The target is a MarR family protein from Actinomycetes, possibly a single domain of it: MIAFGTQLVGRTEKALNALLLQELAGTGLDEHRWIALTLTTAGGDDVTGRIARALRVDRATATARLAELAASGLVRIDGPEMVATPRGVALRDRIVAAIGRITADLWGDLPADDLAVAGDVLRTVLSRAEVALAAR

The starting binder is an antibody Fv: VH: EVQLVESGGGLVQPGGSLRLSCAASGFTLDDYVIHWVRQAPGKGLEWVASILAFKGKTYYADSVKGRFTISADTSKNTAYLQMNSLRAEDTAVYYCARAADNYGLPYGLAYWGQGTLVTVSS VL: DIQMTQSPSSLSASVGDRVTITCRASQSSSYEVAWYQQKPGKAPKLLIYSDDNLASGVPSRFSGSRSGTDFTLTISSLQPEDFATYYCQQPNSSSIYTLTFGQGTKVEIK

In silico complex, binder last:
Amino acid sequence: MIAFGTQLVGRTEKALNALLLQELAGTGLDEHRWIALTLTTAGGDDVTGRIARALRVDRATATARLAELAASGLVRIDGPEMVATPRGVALRDRIVAAIGRITADLWGDLPADDLAVAGDVLRTVLSRAEVALAAR
Amino acid sequence: EVQLVESGGGLVQPGGSLRLSCAASGFTLDDYVIHWVRQAPGKGLEWVASILAFKGKTYYADSVKGRFTISADTSKNTAYLQMNSLRAEDTAVYYCARAADNYGLPYGLAYWGQGTLVTVSS
Amino acid sequence: DIQMTQSPSSLSASVGDRVTITCRASQSSSYEVAWYQQKPGKAPKLLIYSDDNLASGVPSRFSGSRSGTDFTLTISSLQPEDFATYYCQQPNSSSIYTLTFGQGTKVEIK
Repeated sequence: MIAFGTQLVGRTEKALNALLLQELAGTGLDEHRWIALTLTTAGGDDVTGRIARALRVDRATATARLAELAASGLVRIDGPEMVATPRGVALRDRIVAAIGRITADLWGDLPADDLAVAGDVLRTVLSRAEVALAAR
Repeated sequence: EVQLVESGGGLVQPGGSLRLSCAASGFTLDDYVIHWVRQAPGKGLEWVASILAFKGKTYYADSVKGRFTISADTSKNTAYLQMNSLRAEDTAVYYCARAADNYGLPYGLAYWGQGTLVTVSS
Repeated sequence: DIQMTQSPSSLSASVGDRVTITCRASQSSSYEVAWYQQKPGKAPKLLIYSDDNLASGVPSRFSGSRSGTDFTLTISSLQPEDFATYYCQQPNSSSIYTLTFGQGTKVEIK
């Protein structure tokens, strides 16, 4: 049994990420391009900057991920903005539906109070970690 | 455009049965949790039942458990609420609703039908 | 199950007033709370989701917040069209696919 701590949290995240990658198999997307597609589909101001922050990369790297999505026909330039194409939206929606079914199987039948406590703990730890990182 | 349209409400005597329909368009029913929420005249909102159509998982409020059955026909993109052994306290407007998210953590119910009135009266 | 208690059950306020409606969960929770507006004869309309996010088309005078087990809907400057009943909602304790609503707060102008 793994006690609560960084090892349990890290192994859980890695297992969840592996499930995401299985759903991305055959799509041509890796995790970074998936995140870029998702944020482009959501829209809003400065999509490139939001991708850079989400991936913790510089803007040049975020721009490269968008160029790769454009080459695949999933996003396009629309004036000053990057927007998802209908193909990009359809692909994003299909993957979101598959992920939703996976999460229903993983924790949908767990007691809601247990999920609430776990969420509260993880949110607290995340906030404290972000403060510690900013103090550097 | 996401739409939900309820039908099947009406007047029924105590002990009777009624089947409500929730026709979905603009999305695939199999991808979302569908909820039934009711509101008695002059009263607040009361959750009734939910279904995860893709796995056939259902949930019921204690007040209706054993009397109501939620189901879905994915080929018709329609959810149903079969109401048996109806009582006067089941008199309400019945709404079907869908959250914004696919099976993840519940966000608010972004989409509601217009409601269908069920009156249980002698 | 988590019970949601709204206060006040009704209130009267003047146009331009700041109105605050509180919803208290019976236990500490990290689940997201939603807020709905309902006018007579209409289906509920989602105002706030995920504690503090405005739903599409909702005026910026509406806001949501959380403090412990208290969830608050605020209308910064009440308008005549805000006359309605307001409901909070989150999952029941047993499953995230089951729902519990607060009993409602009726807001009357004047």

The site is largely helical, running from Val96 to Arg123, with a loop holding Gly108, Leu110 and Pro111. Binder residues carry the prefix H: (heavy chain) or L: (light chain) and are numbered sequentially along each chain, not by an antibody scheme. Residues without a prefix belong to the target. At the start, the heavy chain covers Ala97 to Asp105, and the light chain reaches from Ala104 to Ala116. All structures and binding outcomes here are computed predictions, not measurements.

The first mutant combines L:Asn92Asp and L:Ile96Trp, and the predicted consequence is greatly weakened binding. In CDR-L3, L:Asn92 only grazes Ala112, while L:Ile96 rests against Gly108 and Ala112. Tryptophan may be too large for that spot, but the mutant cannot be placed reliably, so its contacts are unknown.

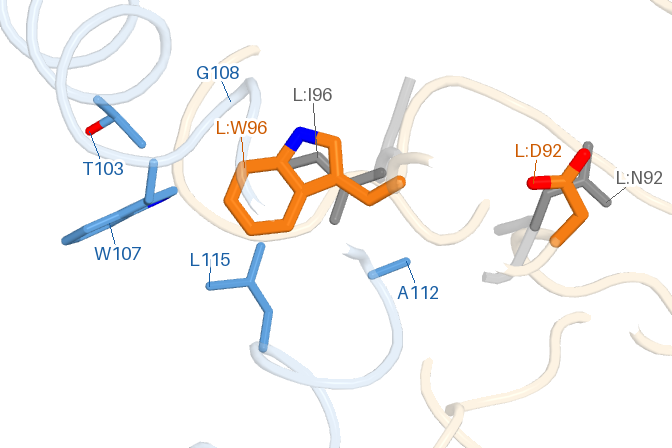
L:Ile96Trp and L:Asn92Asp near Trp107, Gly108 and Ala112, with old side chains gray, new ones orange and target residues blue. Dashes in these pictures mark polar contacts in a single prediction; the text follows the consensus of the predictions, so the two can differ.

According to the prediction, the mutant with L:Ser29Asp and L:Ile96Pro binds far worse than the running best, still the starting design. L:Ser29 in CDR-L1 brushes Ala116, and no dependable pose emerges after the changes. Aspartate adds negative charge near an acidic helix, and proline constrains CDR-L3; either could hurt.

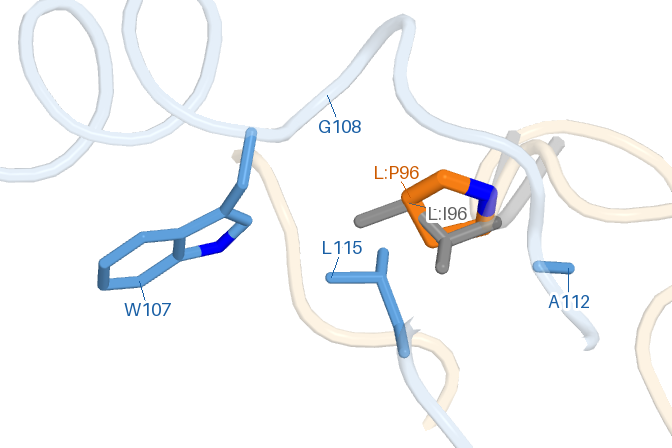
L:Ile96Pro near Gly108, Ala112 and Leu115, laid onto the earlier pose.

H:Asp31Tyr with H:Phe54Tyr is likely a major setback. H:Asp31 in CDR-H1 touches Ala97 and forms a salt bridge with Arg101, while H:Phe54 in CDR-H2 lies against Arg101 and Ala104. The new binding mode is uncertain, but tyrosine at H:31 cannot supply the charge for that bridge.

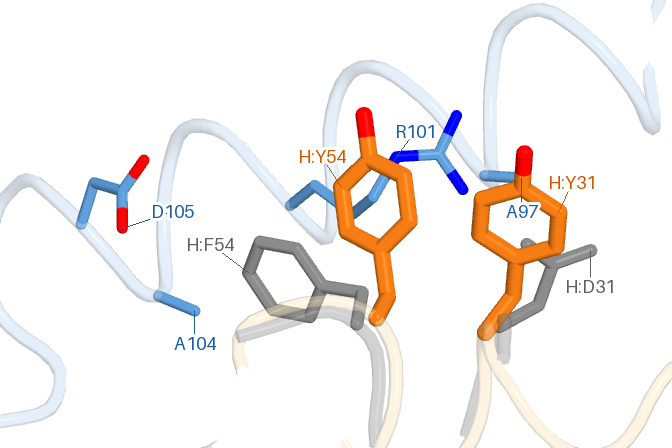
H:Asp31Tyr and H:Phe54Tyr near Ala97, Arg101 and Asp105, laid onto the earlier pose.

Introduced together, H:Phe54Ala and L:Ser30Phe are a large predicted setback for binding. Alanine removes the ring that covers Arg101 and Ala104, and phenylalanine adds bulk where CDR-L1 just reaches Ala116. Without a trustworthy pose, neither can be singled out.

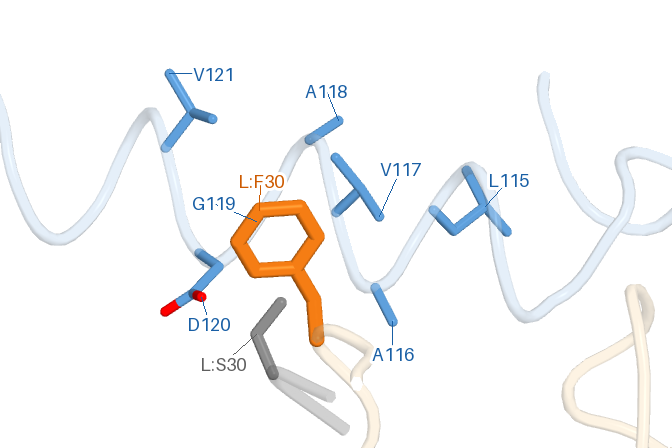
L:Ser30Phe near Ala116 and Asp120, laid onto the earlier pose.

When L:Ser93Asn and L:Ile96Leu enter the running best, predicted binding is weakened. L:Ser93 makes a backbone-to-backbone hydrogen bond with Ala112, which depends on the loop's shape. Leucine keeps isoleucine's size but branches differently. The two may disturb the fit of CDR-L3, though the mutant's placement is unresolved.

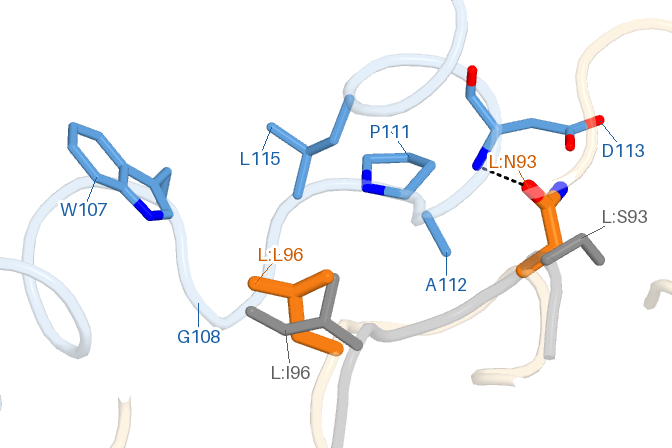
L:Ile96Leu and L:Ser93Asn near Gly108, Ala112 and Asp113.

Relative to the running best, H:Lys55Asn with L:Tyr97Asp makes a much poorer predicted binder. H:Lys55 in CDR-H2 pairs with Asp105, and L:Tyr97 covers Ala104 and Gly108. No reliable pose results, but the changes remove a complementary charge and bring a carboxylate to a nonpolar patch, both plausibly costly.

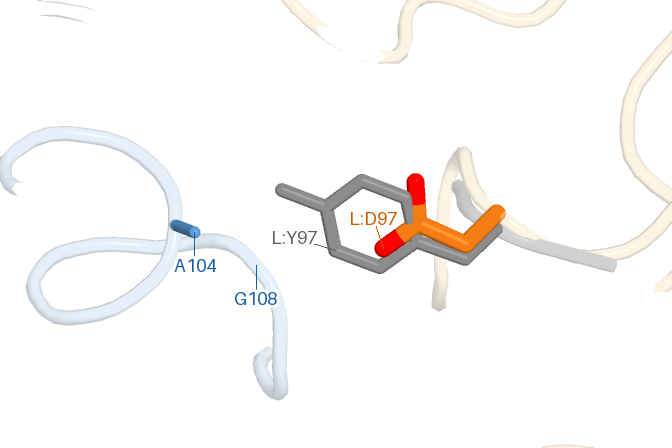
L:Tyr97Asp near Ala104 and Gly108, laid onto the earlier pose.

For L:Tyr31Phe with L:Ile96Phe, the computed consequence is sharply weakened binding. L:Tyr31 in CDR-L1 lies across Ala112, Leu115 and Ala116. It loses only a hydroxyl, whereas L:96 gains a rigid ring. Crowding is possible, but the model offers no firm pose to check.

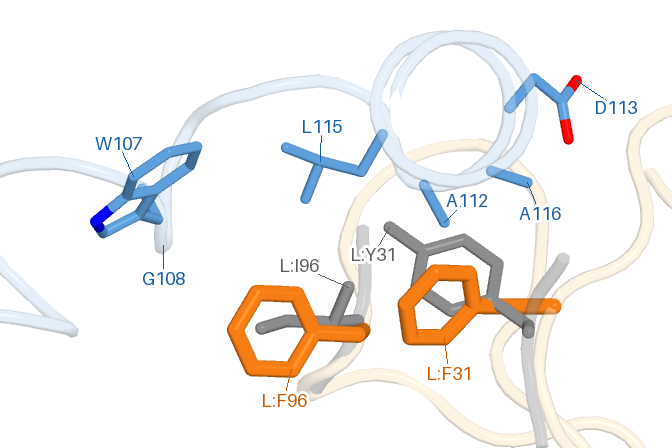
L:Tyr31Phe and L:Ile96Phe near Gly108, Ala112, Leu115 and Ala116.

The mutant carrying H:Tyr103Trp and L:Ser30Glu is predicted to bind far worse than the running best. H:Tyr103 in CDR-H3 sits against Gly100, Arg101 and Ala104. Its larger replacement may not fit, and glutamate could be repelled by Asp120, although the mutant's position remains uncertain.

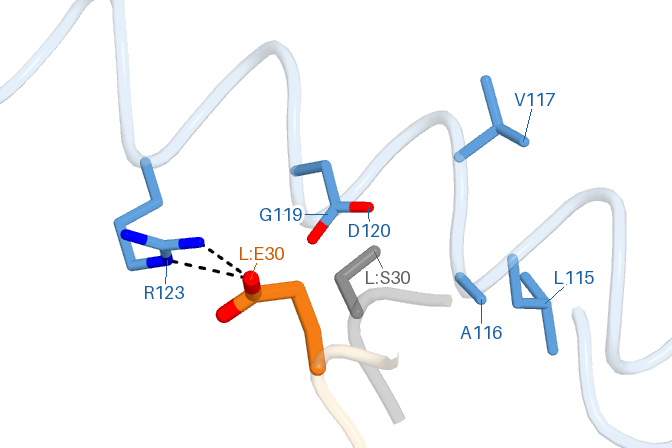
L:Ser30Glu near Ala116, Asp120 and Arg123.

H:Phe54Tyr with H:Tyr103Leu is likely an improvement, and both changes are carried into the running best. H:Tyr54 keeps the contacts with Arg101 and Ala104, adds one with Asp105, and hydrogen-bonds to Asp105 and the Arg101 backbone. The smaller H:Leu103 retains Gly100 and Arg101 but gives up Ala104. The new hydroxyl seems to suit this polar spot, though the gain belongs to the pair. The earlier loss with H:Phe54Tyr therefore probably reflects its context, with H:Asp31 replaced and H:Tyr103 still present.

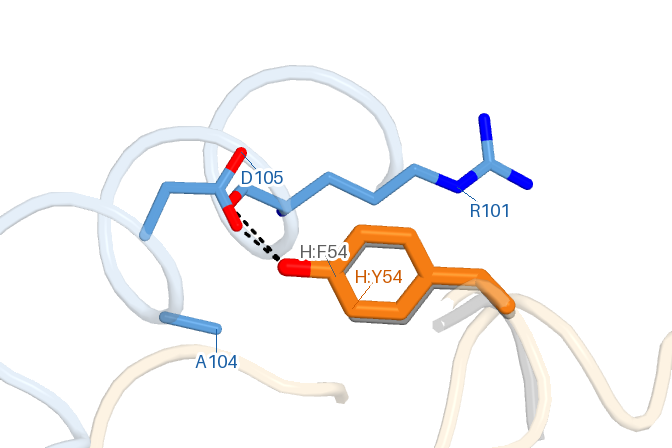
H:Phe54Tyr beside Arg101, Ala104 and Asp105.

In this binder, L:Ser29Asn with L:Ser95Arg is a severe predicted setback. In the running best, L:Ser29 hydrogen-bonds to Asp120, and L:Ser95 skims Gly108, Leu110 and Ala112. Arginine may be too long to sit beside that loop, but there is no credible pose to confirm it.

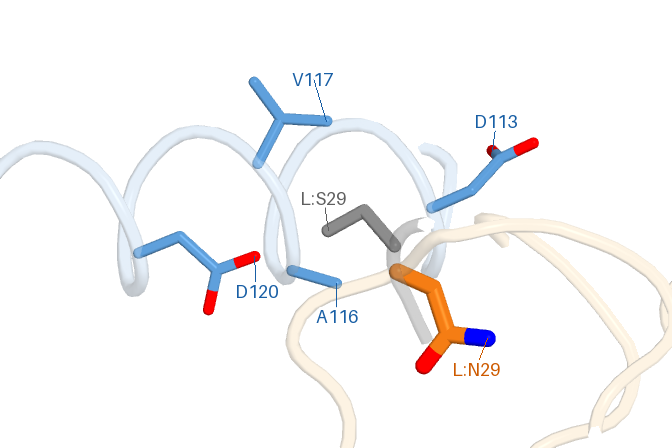
L:Ser29Asn near Asp113, Ala116 and Asp120, laid onto the earlier pose.

When L:Ser29Gly and L:Tyr31Gln are introduced, predicted binding is greatly improved, and this mutant becomes the running best. L:Gly29 gives up the hydrogen bond to Asp120 and only brushes Asp113 and Ala116. L:Gln31 loses tyrosine's contact with Leu115, keeps Ala116, and hydrogen-bonds to both Asp120 and Arg123. An amide can donate and accept hydrogen bonds, which suits neighboring opposite charges. Glycine may help the loop settle, but neither change is tested alone.

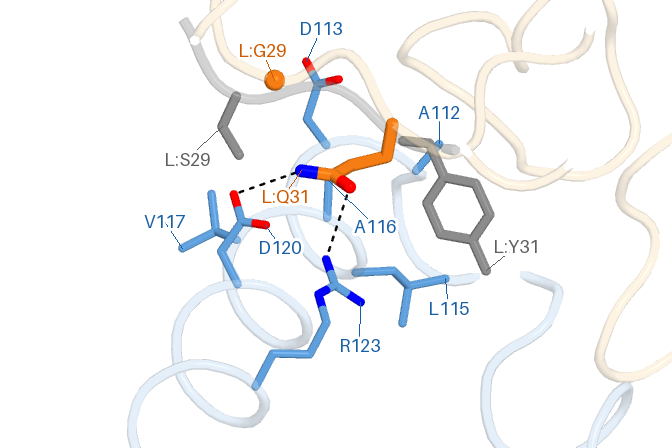
L:Tyr31Gln and L:Ser29Gly near Asp113, Ala116, Asp120 and Arg123.

Relative to the running best, L:Gln31Arg with L:Ala55Tyr gives a poorer predicted binder. L:Arg31 forms a salt bridge with Asp113 in place of glutamine's bonds to Asp120 and Arg123. Neither residue at L:55, in CDR-L2, holds a lasting contact. L:Ser30 picks up Arg123, but H:Asn102 leaves Val96 and Gly100, and H:Gly104 loses its backbone hydrogen bond to Trp107. The new bridge apparently does not repay these losses.

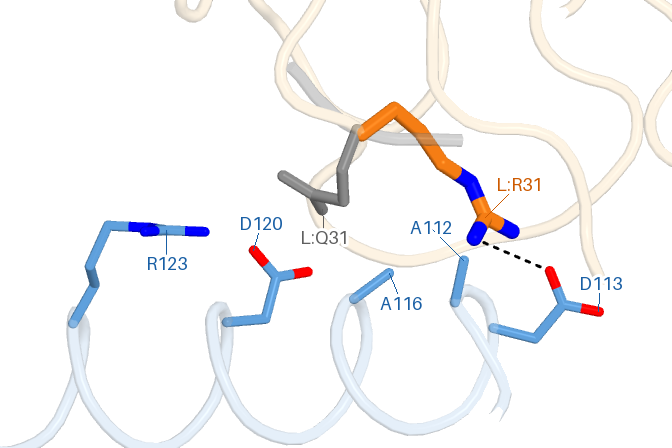
L:Gln31Arg near Asp113, Asp120 and Arg123.

The predicted consequence of H:Gly104Val with L:Tyr97Asn is much weaker binding. H:Val104 in CDR-H3 loses glycine's backbone bond to Trp107, while L:Asn97 still touches Gly108. H:Leu52 gains contacts with Ala104 and Asp105, but H:Tyr54 loses its hydrogen bonds and H:Lys55 its salt bridge. This suggests a shift of the heavy chain, which either change could cause.

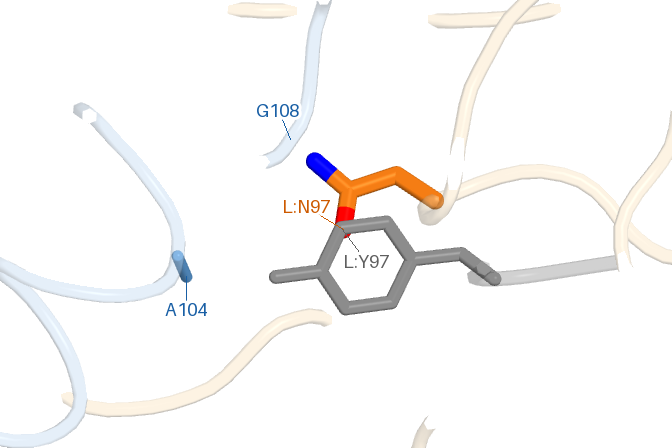
L:Tyr97Asn beside Ala104 and Gly108.

According to the prediction, the L:Ser94Phe and L:Ile96Tyr mutant binds far worse than the running best. L:Ser94 grazes Leu110, Pro111 and Ala112, and L:Ile96 now rests against Ala112 and Leu115. Two added rings may overfill this close approach, though the complex cannot be modelled with confidence.

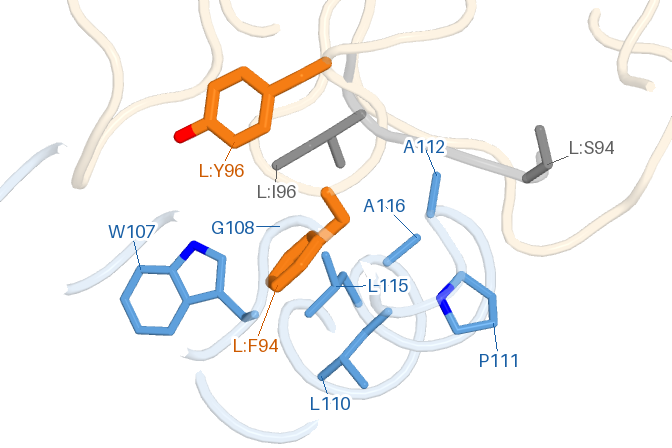
L:Ile96Tyr and L:Ser94Phe near Pro111, Ala112 and Leu115, laid onto the earlier pose.

H:Tyr59His with H:Leu103Pro is likely a large setback. H:59 in CDR-H2 loses its faint contact with Gly108. H:Pro103 keeps Gly100 but trades Arg101 for Val96, and H:Asn102 loses both Val96 and Gly100, so proline may be reshaping CDR-H3. New bonds join H:Asp30 to Arg101 and L:Ser30 to Asp120, but the salt bridge from framework residue L:Arg66 to Asp120 disappears.

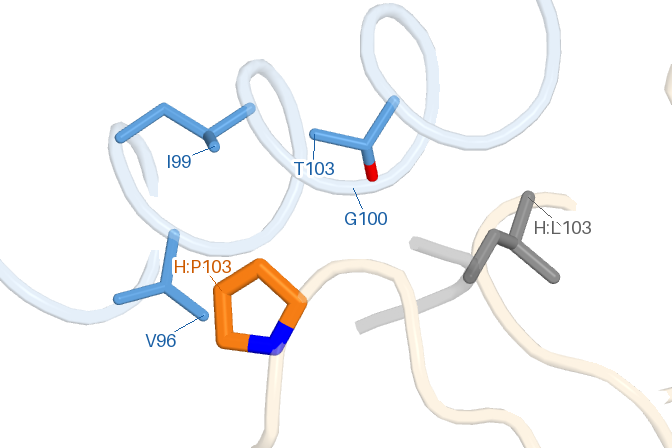
H:Leu103Pro near Val96 and Gly100, with the old binder laid onto the new pose.

Introduced into the running best, L:Ser93Gly and L:Tyr97Ile are a major predicted setback for binding. L:Gly93 keeps the backbone bond to Ala112 but loses the one to Asp113, and L:Ile97 still meets Gly108. H:Tyr54 loses its hydrogen bonds and H:Lys55 its salt bridge, as in the mutant containing L:Tyr97Asn. The L:Tyr97 ring may thus help position the heavy chain, although both mutants carry a second change.

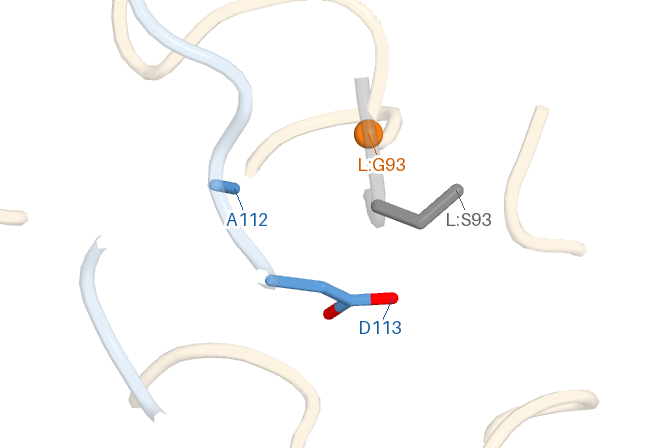
L:Ser93Gly beside Ala112 and Asp113.

When H:Asp31Thr and L:Gln31Arg are combined, predicted binding is greatly weakened. H:Thr31 touches Arg101 without a salt bridge and loses Ala97. L:Arg31 keeps Ala116 but again pairs with Asp113 instead of Asp120 and Arg123. H:Asp101 gains a bridge to Arg92, while H:Tyr54 loses its bond to the Arg101 backbone. The drop exceeds that of the other L:Gln31Arg mutant, which is consistent with a role for the charge at H:31.

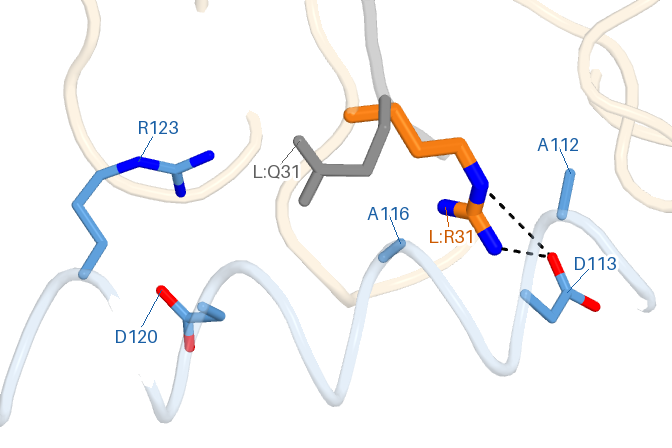
L:Gln31Arg near Asp113, Ala116, Asp120 and Arg123.

The best design overall carries H:Phe54Tyr, H:Tyr103Leu, L:Ser29Gly and L:Tyr31Gln. It is predicted to bind far better than the start, with moderate confidence in the modelled interface. Its sequence is: VH: EVQLVESGGGLVQPGGSLRLSCAASGFTLDDYVIHWVRQAPGKGLEWVASILAYKGKTYYADSVKGRFTISADTSKNTAYLQMNSLRAEDTAVYYCARAADNLGLPYGLAYWGQGTLVTVSS VL: DIQMTQSPSSLSASVGDRVTITCRASQSGSQEVAWYQQKPGKAPKLLIYSDDNLASGVPSRFSGSRSGTDFTLTISSLQPEDFATYYCQQPNSSSIYTLTFGQGTKVEIK

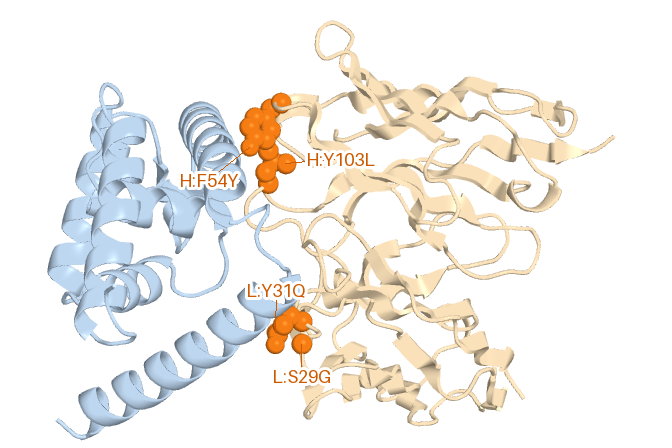
The final complex, with the target pale blue, the binder pale orange and the side chains that differ from the start as orange spheres.

Every mutant changes two positions, so the preferences for single residues are inferences. Around Arg101 and Asp105, the predictions favor complementary charges and a hydrogen-bonding ring: H:Asp31, H:Lys55 and H:Tyr54. Along Val96 to Trp107, they favor a compact CDR-H3, with H:Asn102 and H:Leu103 against the helix and H:Gly104 bonding through its backbone. Near Gly108 to Leu115, they favor keeping L:Ser93, the aliphatic L:Ile96 and the aromatic L:Tyr97. At Asp120 and Arg123, they favor the neutral amide of L:Gln31, accompanied by L:Gly29, with L:Arg66 bridging to Asp120 despite the like charge of Arg123 nearby.

The predictions disfavor mutants that add bulk to CDR-L3, put proline in either CDR3, add acids at L:29 or L:30, or remove the charges at H:31 and H:55. They also favor glutamine over arginine at L:31, where the new salt bridge comes at the expense of hydrogen bonds to Asp120 and Arg123.